# Designing a nanobody against an actinomycete carrier domain

The target was a carrier domain-containing protein from Actinomycetes, possibly one domain of a larger chain, and the binder was a nanobody. All structures and outcomes here are computer predictions, untested by experiment.

Target sequence: MWDESFGELLRKHLPLLESGDELTPDLSLRDFGLDSMGMVSLLSSLEDMYGVRFVDDALNDDNFATPETLWNALAAMR

Starting nanobody: QVQLVESGGGLVQPGGSLRLSCAASRSISSMDAVGWYRQAPGKERESVASHVRGSWKIYADSVKGRFTISRDNAKNTVYLQMNSLKPEDTAVYYCTTYERGSSEQSWGQGTQVTVSS

Predicted complex (target, then binder):
């Protein structure tokens, strides 16, 4: 389970997820509006918020597929 | 400020190929991402391909397997190889860069690609 700050940040980058909808662990980020510009912005925001740096191994389609995969990738670097 | 100049657009028949180039006025090796967007008449600008931090390439589903993004850091140039072109690919194609810590993307003026018989 991710913390509240992660969930709030992620919602800002998901324009197709309505405010009443649940941010589920397996939700497709791309299907809910995370495009490549959004991915770069989200990446930078996560690095600033959590004091981490995504190296090349962490930058891939699988890690940025769902809230759970992204959170697990982030948590492994903390 | 970086200036971006696109070239390589033109008129091509369906099934054809084009290679777009984007010349940057300074080093692209320090950019967080470089990429291509397109805008067809009456539609919103959409992402086509991006190259994030030198290794991660992201493509729109509509172009996967047909388009390839690449870059030559020594020449400060970003490329988009477009194969198996379809009329739906008709648009103005824009090069863009994203610097780490910047609130702005840099954009080129665009190059027209028209796919028509």
């Amino acid at each position: 389970m991710w913390d509240e700050s992660f969930g709030e940040l992620l919602r800002k980058h998901l324009p197709l997820l309505e405010s009443g909808d649940e941010l589920t662990p397996d939700l497709s980020l791309r299907d809910f509006g995370l495009d490549s510009m959004g991915m770069v912005s989200l990446l930078s925001s996560l690095e600033d918020m959590y004091g981490v740096r995504f190296v090349d191994d962490a930058l891939n389609d699988d890690n940025f597929a769902t809230p759970e995969t992204l959170w697990n990738a982030l948590a492994a670097m903390r | 400020q970086v200036q971006l100049v696109e070239s390589g657009g033109g008129l091509v028949q369906p099934g054809g190929s084009l290679r777009l180039s984007c010349a940057a006025s300074r080093s692209i090796s320090s950019m967080d991402a470089v990429g291509w967007y397109r805008q067809a008449p009456g539609k919103e600008r959409e992402s086509v391909a991006s190259h994030v931090r030198g290794s991660w390439k992201i493509y729109a589903d509509s172009v996967k397997g047909r388009f390839t993004i690449s870059r030559d850091n020594a020449k400060n140039t970003v490329y988009l190889q477009m194969n198996s072109l379809k009329p739906e690919d008709t648009a103005v194609y824009y090069c863009t860069t994203y610097e780490r810590g910047s609130s702005e993307q840099s954009w080129g003026q665009g190059t027209q690609v028209t796919v028509s018989s």

Numbering runs sequentially along each chain, not by an antibody scheme. Target residues are identified as such; all others belong to the nanobody.

The starting design lay across a largely helical surface. Framework Ser47 and CDR2 Ser50 hydrogen-bonded to target Ser36. Tyr37 and Gln105 touched target Met37, while Asp32, Val52 and Tyr98 gathered around target Val40. Trp56 rested against target Met39, Leu59, Asn60, Asp61 and Phe64, and both Arg53 and Arg100 formed salt bridges with target Glu47.

Each variant was made from, and compared with, the best design so far, called the baseline.

## Variant 1

With p.Val52Ile/p.Tyr59Ile/p.Gly101Arg, predicted affinity rose. In CDR2, Ile52 kept valine's contact with target Val40, while position 59 lost its backbone hydrogen bond to target Arg30. CDR3 position 101 made no lasting contact before or after. Elsewhere, Tyr37, Thr96 and Arg100 gained contacts, and Lys64 no longer sat near the like-charged target Arg30. No single mutation could be credited, and all three entered the baseline.

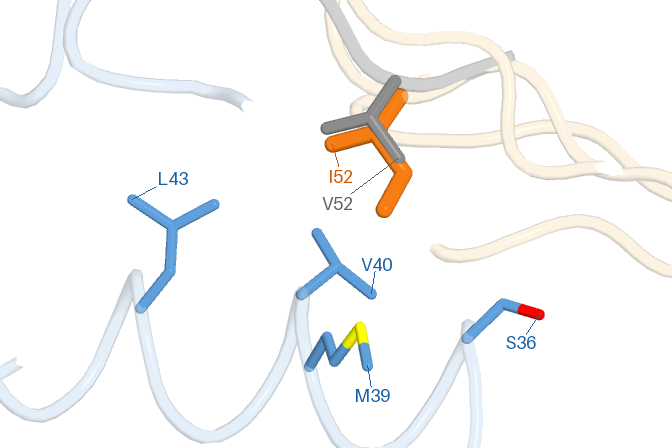
Close-up of p.Val52Ile near target Ser36, Met39 and Val40, with the old side chain gray, the new one orange and target residues blue. Throughout, dashed lines are the polar contacts of just the one model drawn; only those that persist from model to model count as bonds in the text.

## Variant 2

The combination p.Arg53Asn/p.Trp56Tyr/p.Tyr98Met was strongly disfavored by the calculation. Short, neutral Asn53 still touched target Leu59 but gave up arginine's contacts with target Leu43, Ser44 and Glu47. Tyr56 kept most of tryptophan's partners except target Phe64, and Met98 exchanged target Ser41 for Met37. Losing a salt bridge and an aromatic contact together plausibly explained the drop.

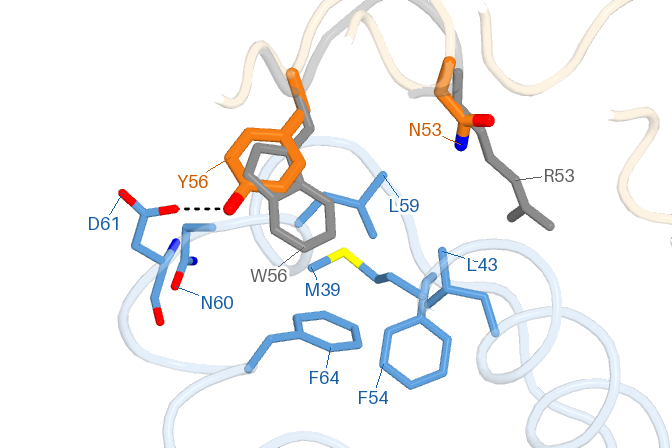
p.Trp56Tyr and p.Arg53Asn with target Met39, Leu43, Leu59 and Phe64.

## Variant 3

The p.Ile52Val/p.Arg53Ser/p.Arg100His variant was predicted to bind much worse. Val52 still met target Val40, but Ser53 only grazed target Leu59. In CDR3, His100 offered a hydrogen bond to target Asp48 where arginine had formed salt bridges with target Glu47 and Asp48. That acidic pair was left without either arginine, a likely cost.

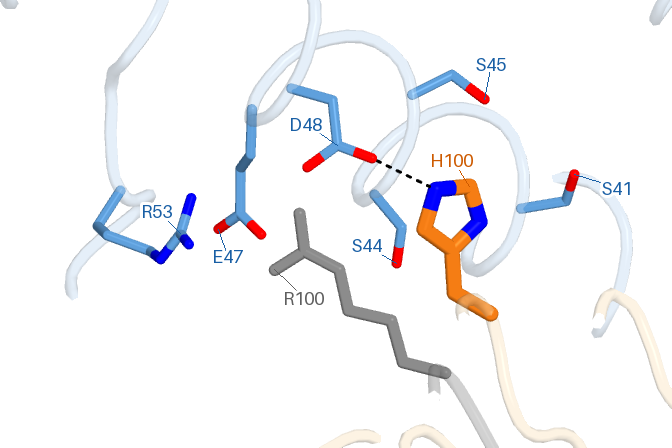
p.Arg100His with target Ser44, Glu47 and Asp48.

## Variant 4

Predicted affinity fell sharply with p.Asp32Ala/p.Arg53Leu/p.Tyr98Trp. In CDR1, Ala32 lost the hydrogen bond to target Ser44 and most of its contact with target Val40. Leu53 retained only target Leu59, while Trp98 had the same partners as tyrosine. Leucine can mimic arginine's hydrocarbon stem but not its charged tip, which may have mattered beside target Glu47.

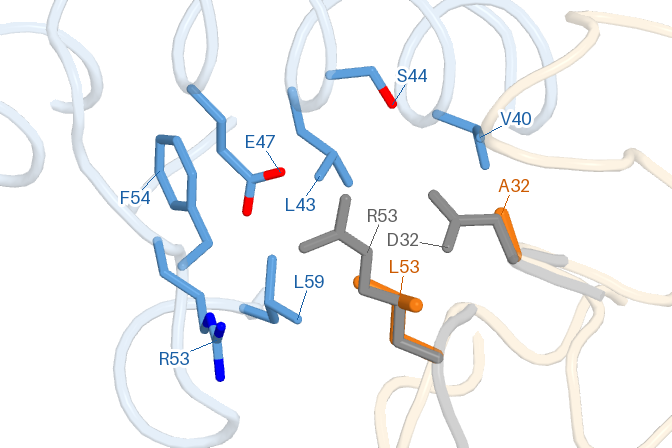
p.Arg53Leu and p.Asp32Ala with target Val40, Ser44, Glu47 and Leu59.

## Variant 5

The design carrying p.Ser50Asn/p.Ile58Thr/p.Tyr98Leu was expected to be a far weaker binder. Asn50 kept the hydrogen bond to target Ser36, Thr58 replaced a nonpolar contact there with another hydrogen bond, and Leu98 traded target Ser41 for Met37. However, framework Tyr37 lost its contact with target Asp35 and its bond to the target Met37 backbone. Extra bulk at position 50 may have disturbed this neighborhood.

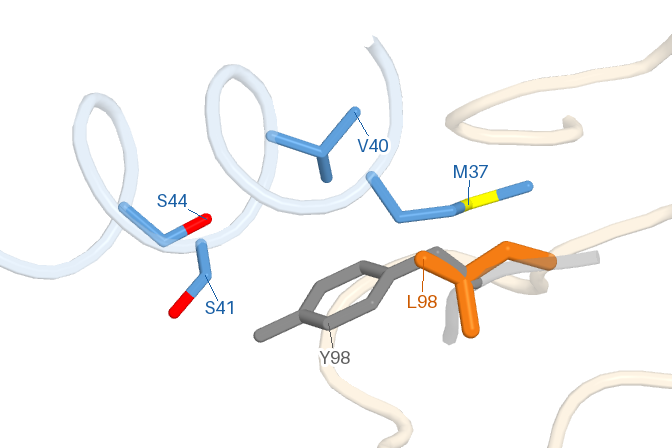
p.Tyr98Leu with target Met37, Val40 and Ser41.

## Variant 6

On its own, p.Thr96Val was predicted to be advantageous. This CDR3 position touched target Met37 before and after, so the contacts did not explain the gain. Valine has nearly threonine's shape, with a methyl replacing the hydroxyl, and may have better suited the nonpolar methionine. Val96 joined the baseline.

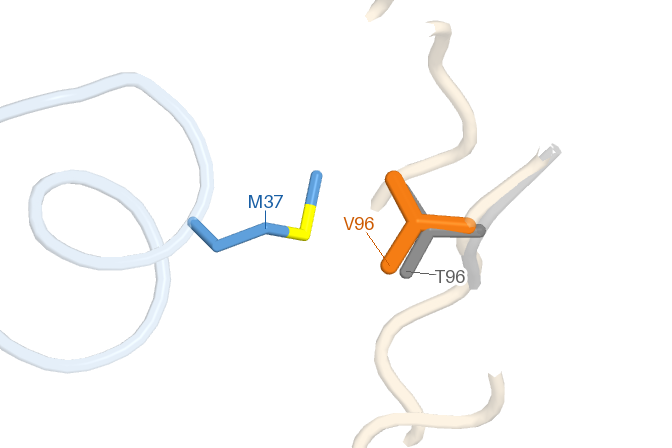
p.Thr96Val beside target Met37.

## Variant 7

The calculation disfavored p.Ile52Val/p.Ser55Asp/p.Tyr98Arg. Val52 and Arg98 kept their predecessors' partners, while Asp55 lost serine's faint contact with target Asp56. Arg100 also lost both salt bridges. Repulsion between the two aspartates could have contributed, as could placing a positive charge near Arg100 and against hydrophobic target Val40.

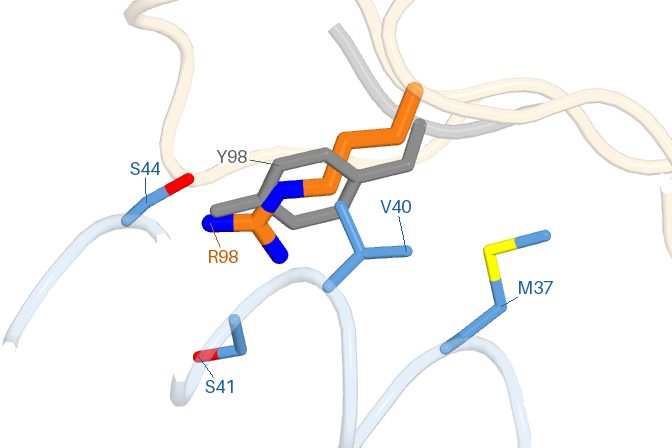
p.Tyr98Arg with target Val40 and Ser41.

## Variant 8

The single mutation p.Trp56Lys was predicted to be severely damaging. Tryptophan had spread across five target residues, Met39, Leu59, Asn60, Asp61 and Phe64, and hydrogen-bonded to that aspartate. Lysine kept just a hydrogen bond to the target Leu59 backbone. The result tied the loss to position 56 and suggested that this patch needed a broad ring more than a positive charge.

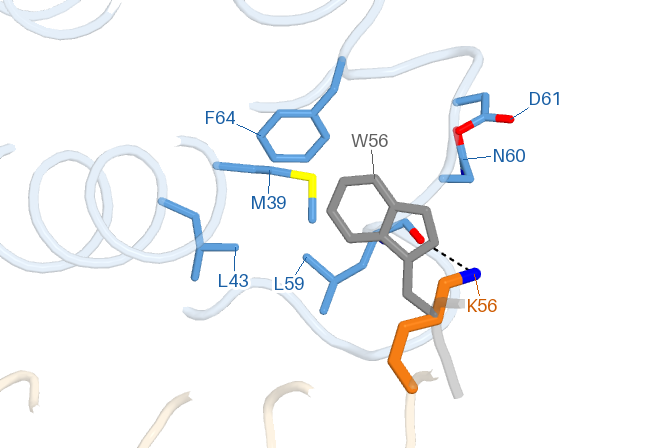
p.Trp56Lys with target Met39, Leu59, Asn60, Asp61 and Phe64.

## Variant 9

The p.Ala33Leu/p.Ile58Val/p.Gln105Leu variant was predicted to bind better. In CDR1, Leu33 added target Ser36 to alanine's contacts with target Met37 and Val40. Val58 shifted from target Ser36 to Met39, and Ile52 now reached both. In CDR3, nonpolar Leu105 replaced polar glutamine against target Met37. Better hydrophobic coverage probably outweighed the contacts that faded at Asp32, Val96 and Tyr98. All three mutations were carried forward.

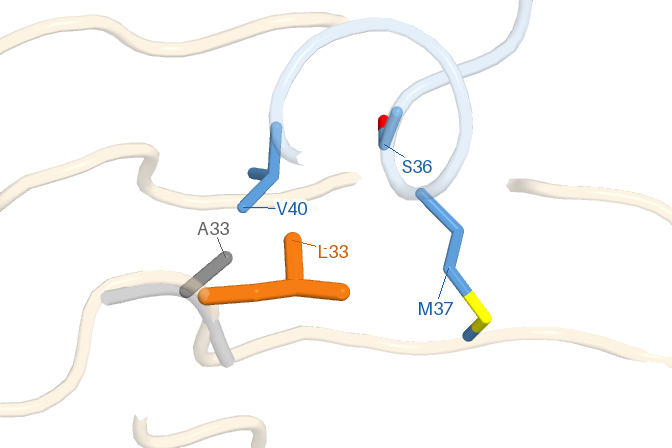
p.Ala33Leu with target Ser36, Met37 and Val40.

## Variant 10

With p.Ile52Ala/p.Val58Ser/p.Val96Ala, predicted affinity fell steeply. Ala52 no longer reached target Met39 or Val40, Ser58 left target Met39 to hydrogen-bond with target Ser36, and Ala96 lost a marginal contact with target Met37. The nanobody shifted on the target, and Tyr37 parted from target Asp35. New polar contacts apparently could not make up for the missing hydrophobic bulk.

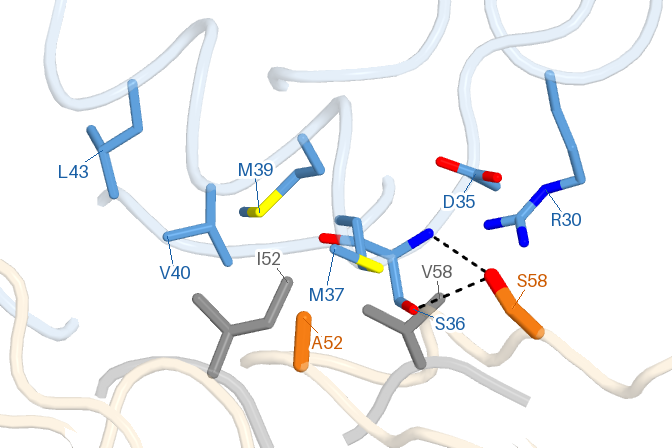
p.Ile52Ala and p.Val58Ser with target Ser36, Met39 and Val40.

## Variant 11

The mutation p.Tyr98Ile was predicted to be tolerated, with essentially no change. Isoleucine took over tyrosine's contact with target Val40, suggesting that an aromatic ring was unnecessary here. Asp32 and Val96 regained contacts, while Arg100 lost its salt bridge to target Asp48. The baseline kept Tyr98.

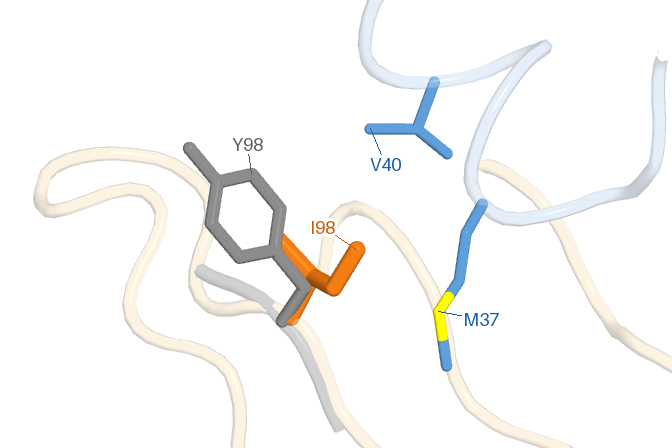
p.Tyr98Ile with target Met37 and Val40.

## Variant 12

Predicted affinity stayed about level with p.Lys57Trp/p.Val96Thr/p.Arg100Ser. Position 57 only brushed target Asp61 with either side chain, and Thr96 made fuller contact with target Met37. Ser100 hydrogen-bonded to target Ser44 but lacked both of arginine's salt bridges. Those bridges therefore seemed dispensable with Arg53 present, although the other mutations might have masked a cost. The baseline was unchanged.

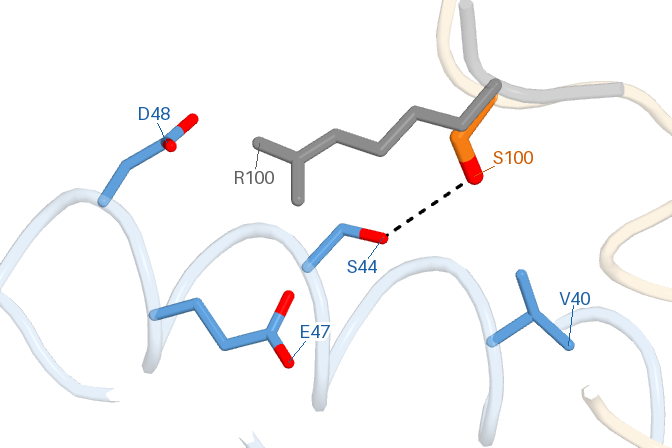
p.Arg100Ser with target Ser44, Glu47 and Asp48.

## Variant 13

The p.Asp32His/p.Arg53Asn/p.Tyr98Lys design was expected to be a weaker binder. His32 improved on aspartate's slight contact, reaching target Val40 and Leu43, and Lys98 stayed against target Val40. Asn53, however, lost the salt bridge to target Glu47 and a hydrogen bond to the target Phe54 backbone. This again implicated Arg53, though a charged residue at position 98 may have shared the blame.

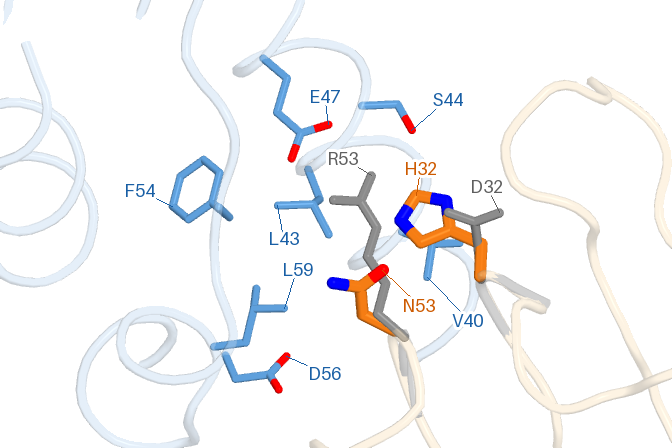
p.Arg53Asn and p.Asp32His with target Val40, Leu43, Glu47 and Phe54.

## Variant 14

The calculation heavily disfavored p.Leu33Gly/p.Trp56Met/p.Ile59Tyr. Without a side chain, Gly33 scarcely reached target Met37 and Val40. Met56 lost target Phe64 and the hydrogen bond to target Asp61, while Tyr59 lacked the backbone bond to target Arg30 that Ile59 made in this baseline. Ile52 and Val58 also left target Met39, so thinner hydrophobic coverage was a likely cause.

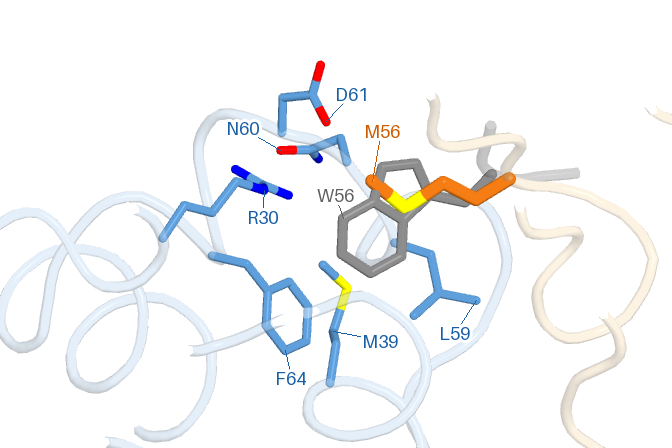
p.Trp56Met with target Met39, Leu59, Asp61 and Phe64.

## Variant 15

For p.Ser50Ile/p.Ile59Trp/p.Leu105Met, much weaker binding was predicted. Ile50 touched target Ser36 but could not supply serine's hydrogen bond. Trp59 kept only a glancing contact with target Arg30, while Met105 preserved the contact with target Met37. Both Tyr37 and Ser47 lost target Asp35, consistent with crowding by a larger residue at position 50.

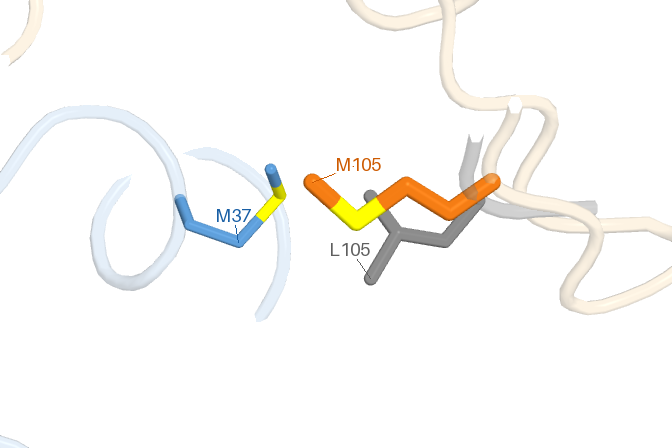
p.Leu105Met beside target Met37.

## Variant 16

Alone, p.Ser50Lys was predicted to bind far worse. Lysine still hydrogen-bonded to target Ser36, yet Tyr37 lost its hydrogen bonds to target Asp35 and the target Met37 backbone. Asparagine, isoleucine and lysine at position 50 had all coincided with Tyr37 leaving target Asp35. Since their chemistries differ, size was the likeliest common problem.

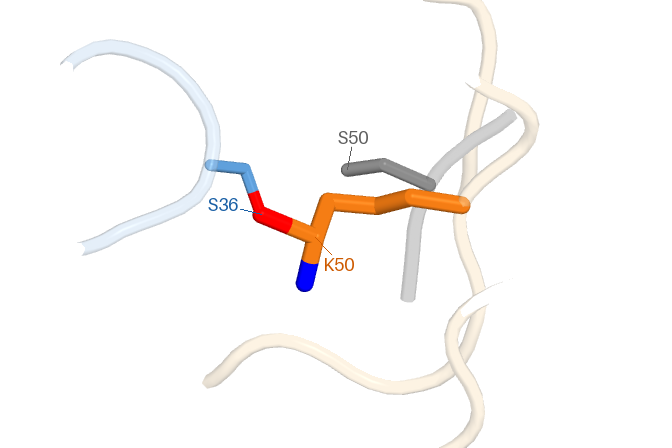
p.Ser50Lys beside target Ser36.

## The final design

The best design was variant 9, which combined p.Ala33Leu/p.Val52Ile/p.Ile58Val/p.Tyr59Ile/p.Thr96Val/p.Gly101Arg/p.Gln105Leu. It was predicted to bind far better than the starting nanobody, and its interface was modelled with confidence.

Final nanobody: QVQLVESGGGLVQPGGSLRLSCAASRSISSMDLVGWYRQAPGKERESVASHIRGSWKVIADSVKGRFTISRDNAKNTVYLQMNSLKPEDTAVYYCVTYERRSSELSWGQGTQVTVSS

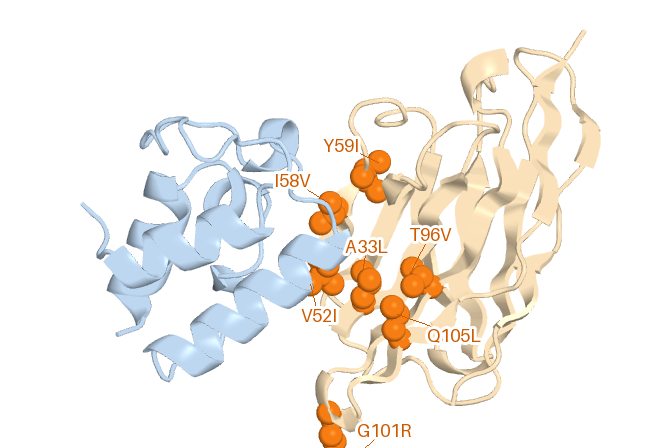
The final complex, with the target pale blue, the nanobody pale orange and side chains that differ from the start as orange spheres.

## What this target wants

The predictions favored hydrophobic coverage of target Met37, Met39 and Val40, supplied by Leu33, Ile52, Val58 and Leu105. Valine at position 96 was the only gain traced to a single mutation, although threonine was tolerated in a later combination. Position 98 accepted tyrosine or isoleucine.

The clearest preferences were for tryptophan at position 56, spanning target Met39, Leu59 and Phe64 and bonding to target Asp61, and for a small serine at position 50, bonding to target Ser36 while leaving Tyr37 against target Asp35. Arginine at position 53, paired with target Glu47, also appeared favored: every variant replacing it was predicted to bind worse, though each carried other mutations. Arg100 seemed more negotiable.

The calculations argued against enlarging position 50 or replacing Trp56 and, less directly, against removing Arg53, putting a positive charge at position 98, or trading the hydrophobic side chains at 33, 52 and 58 for tiny or polar ones.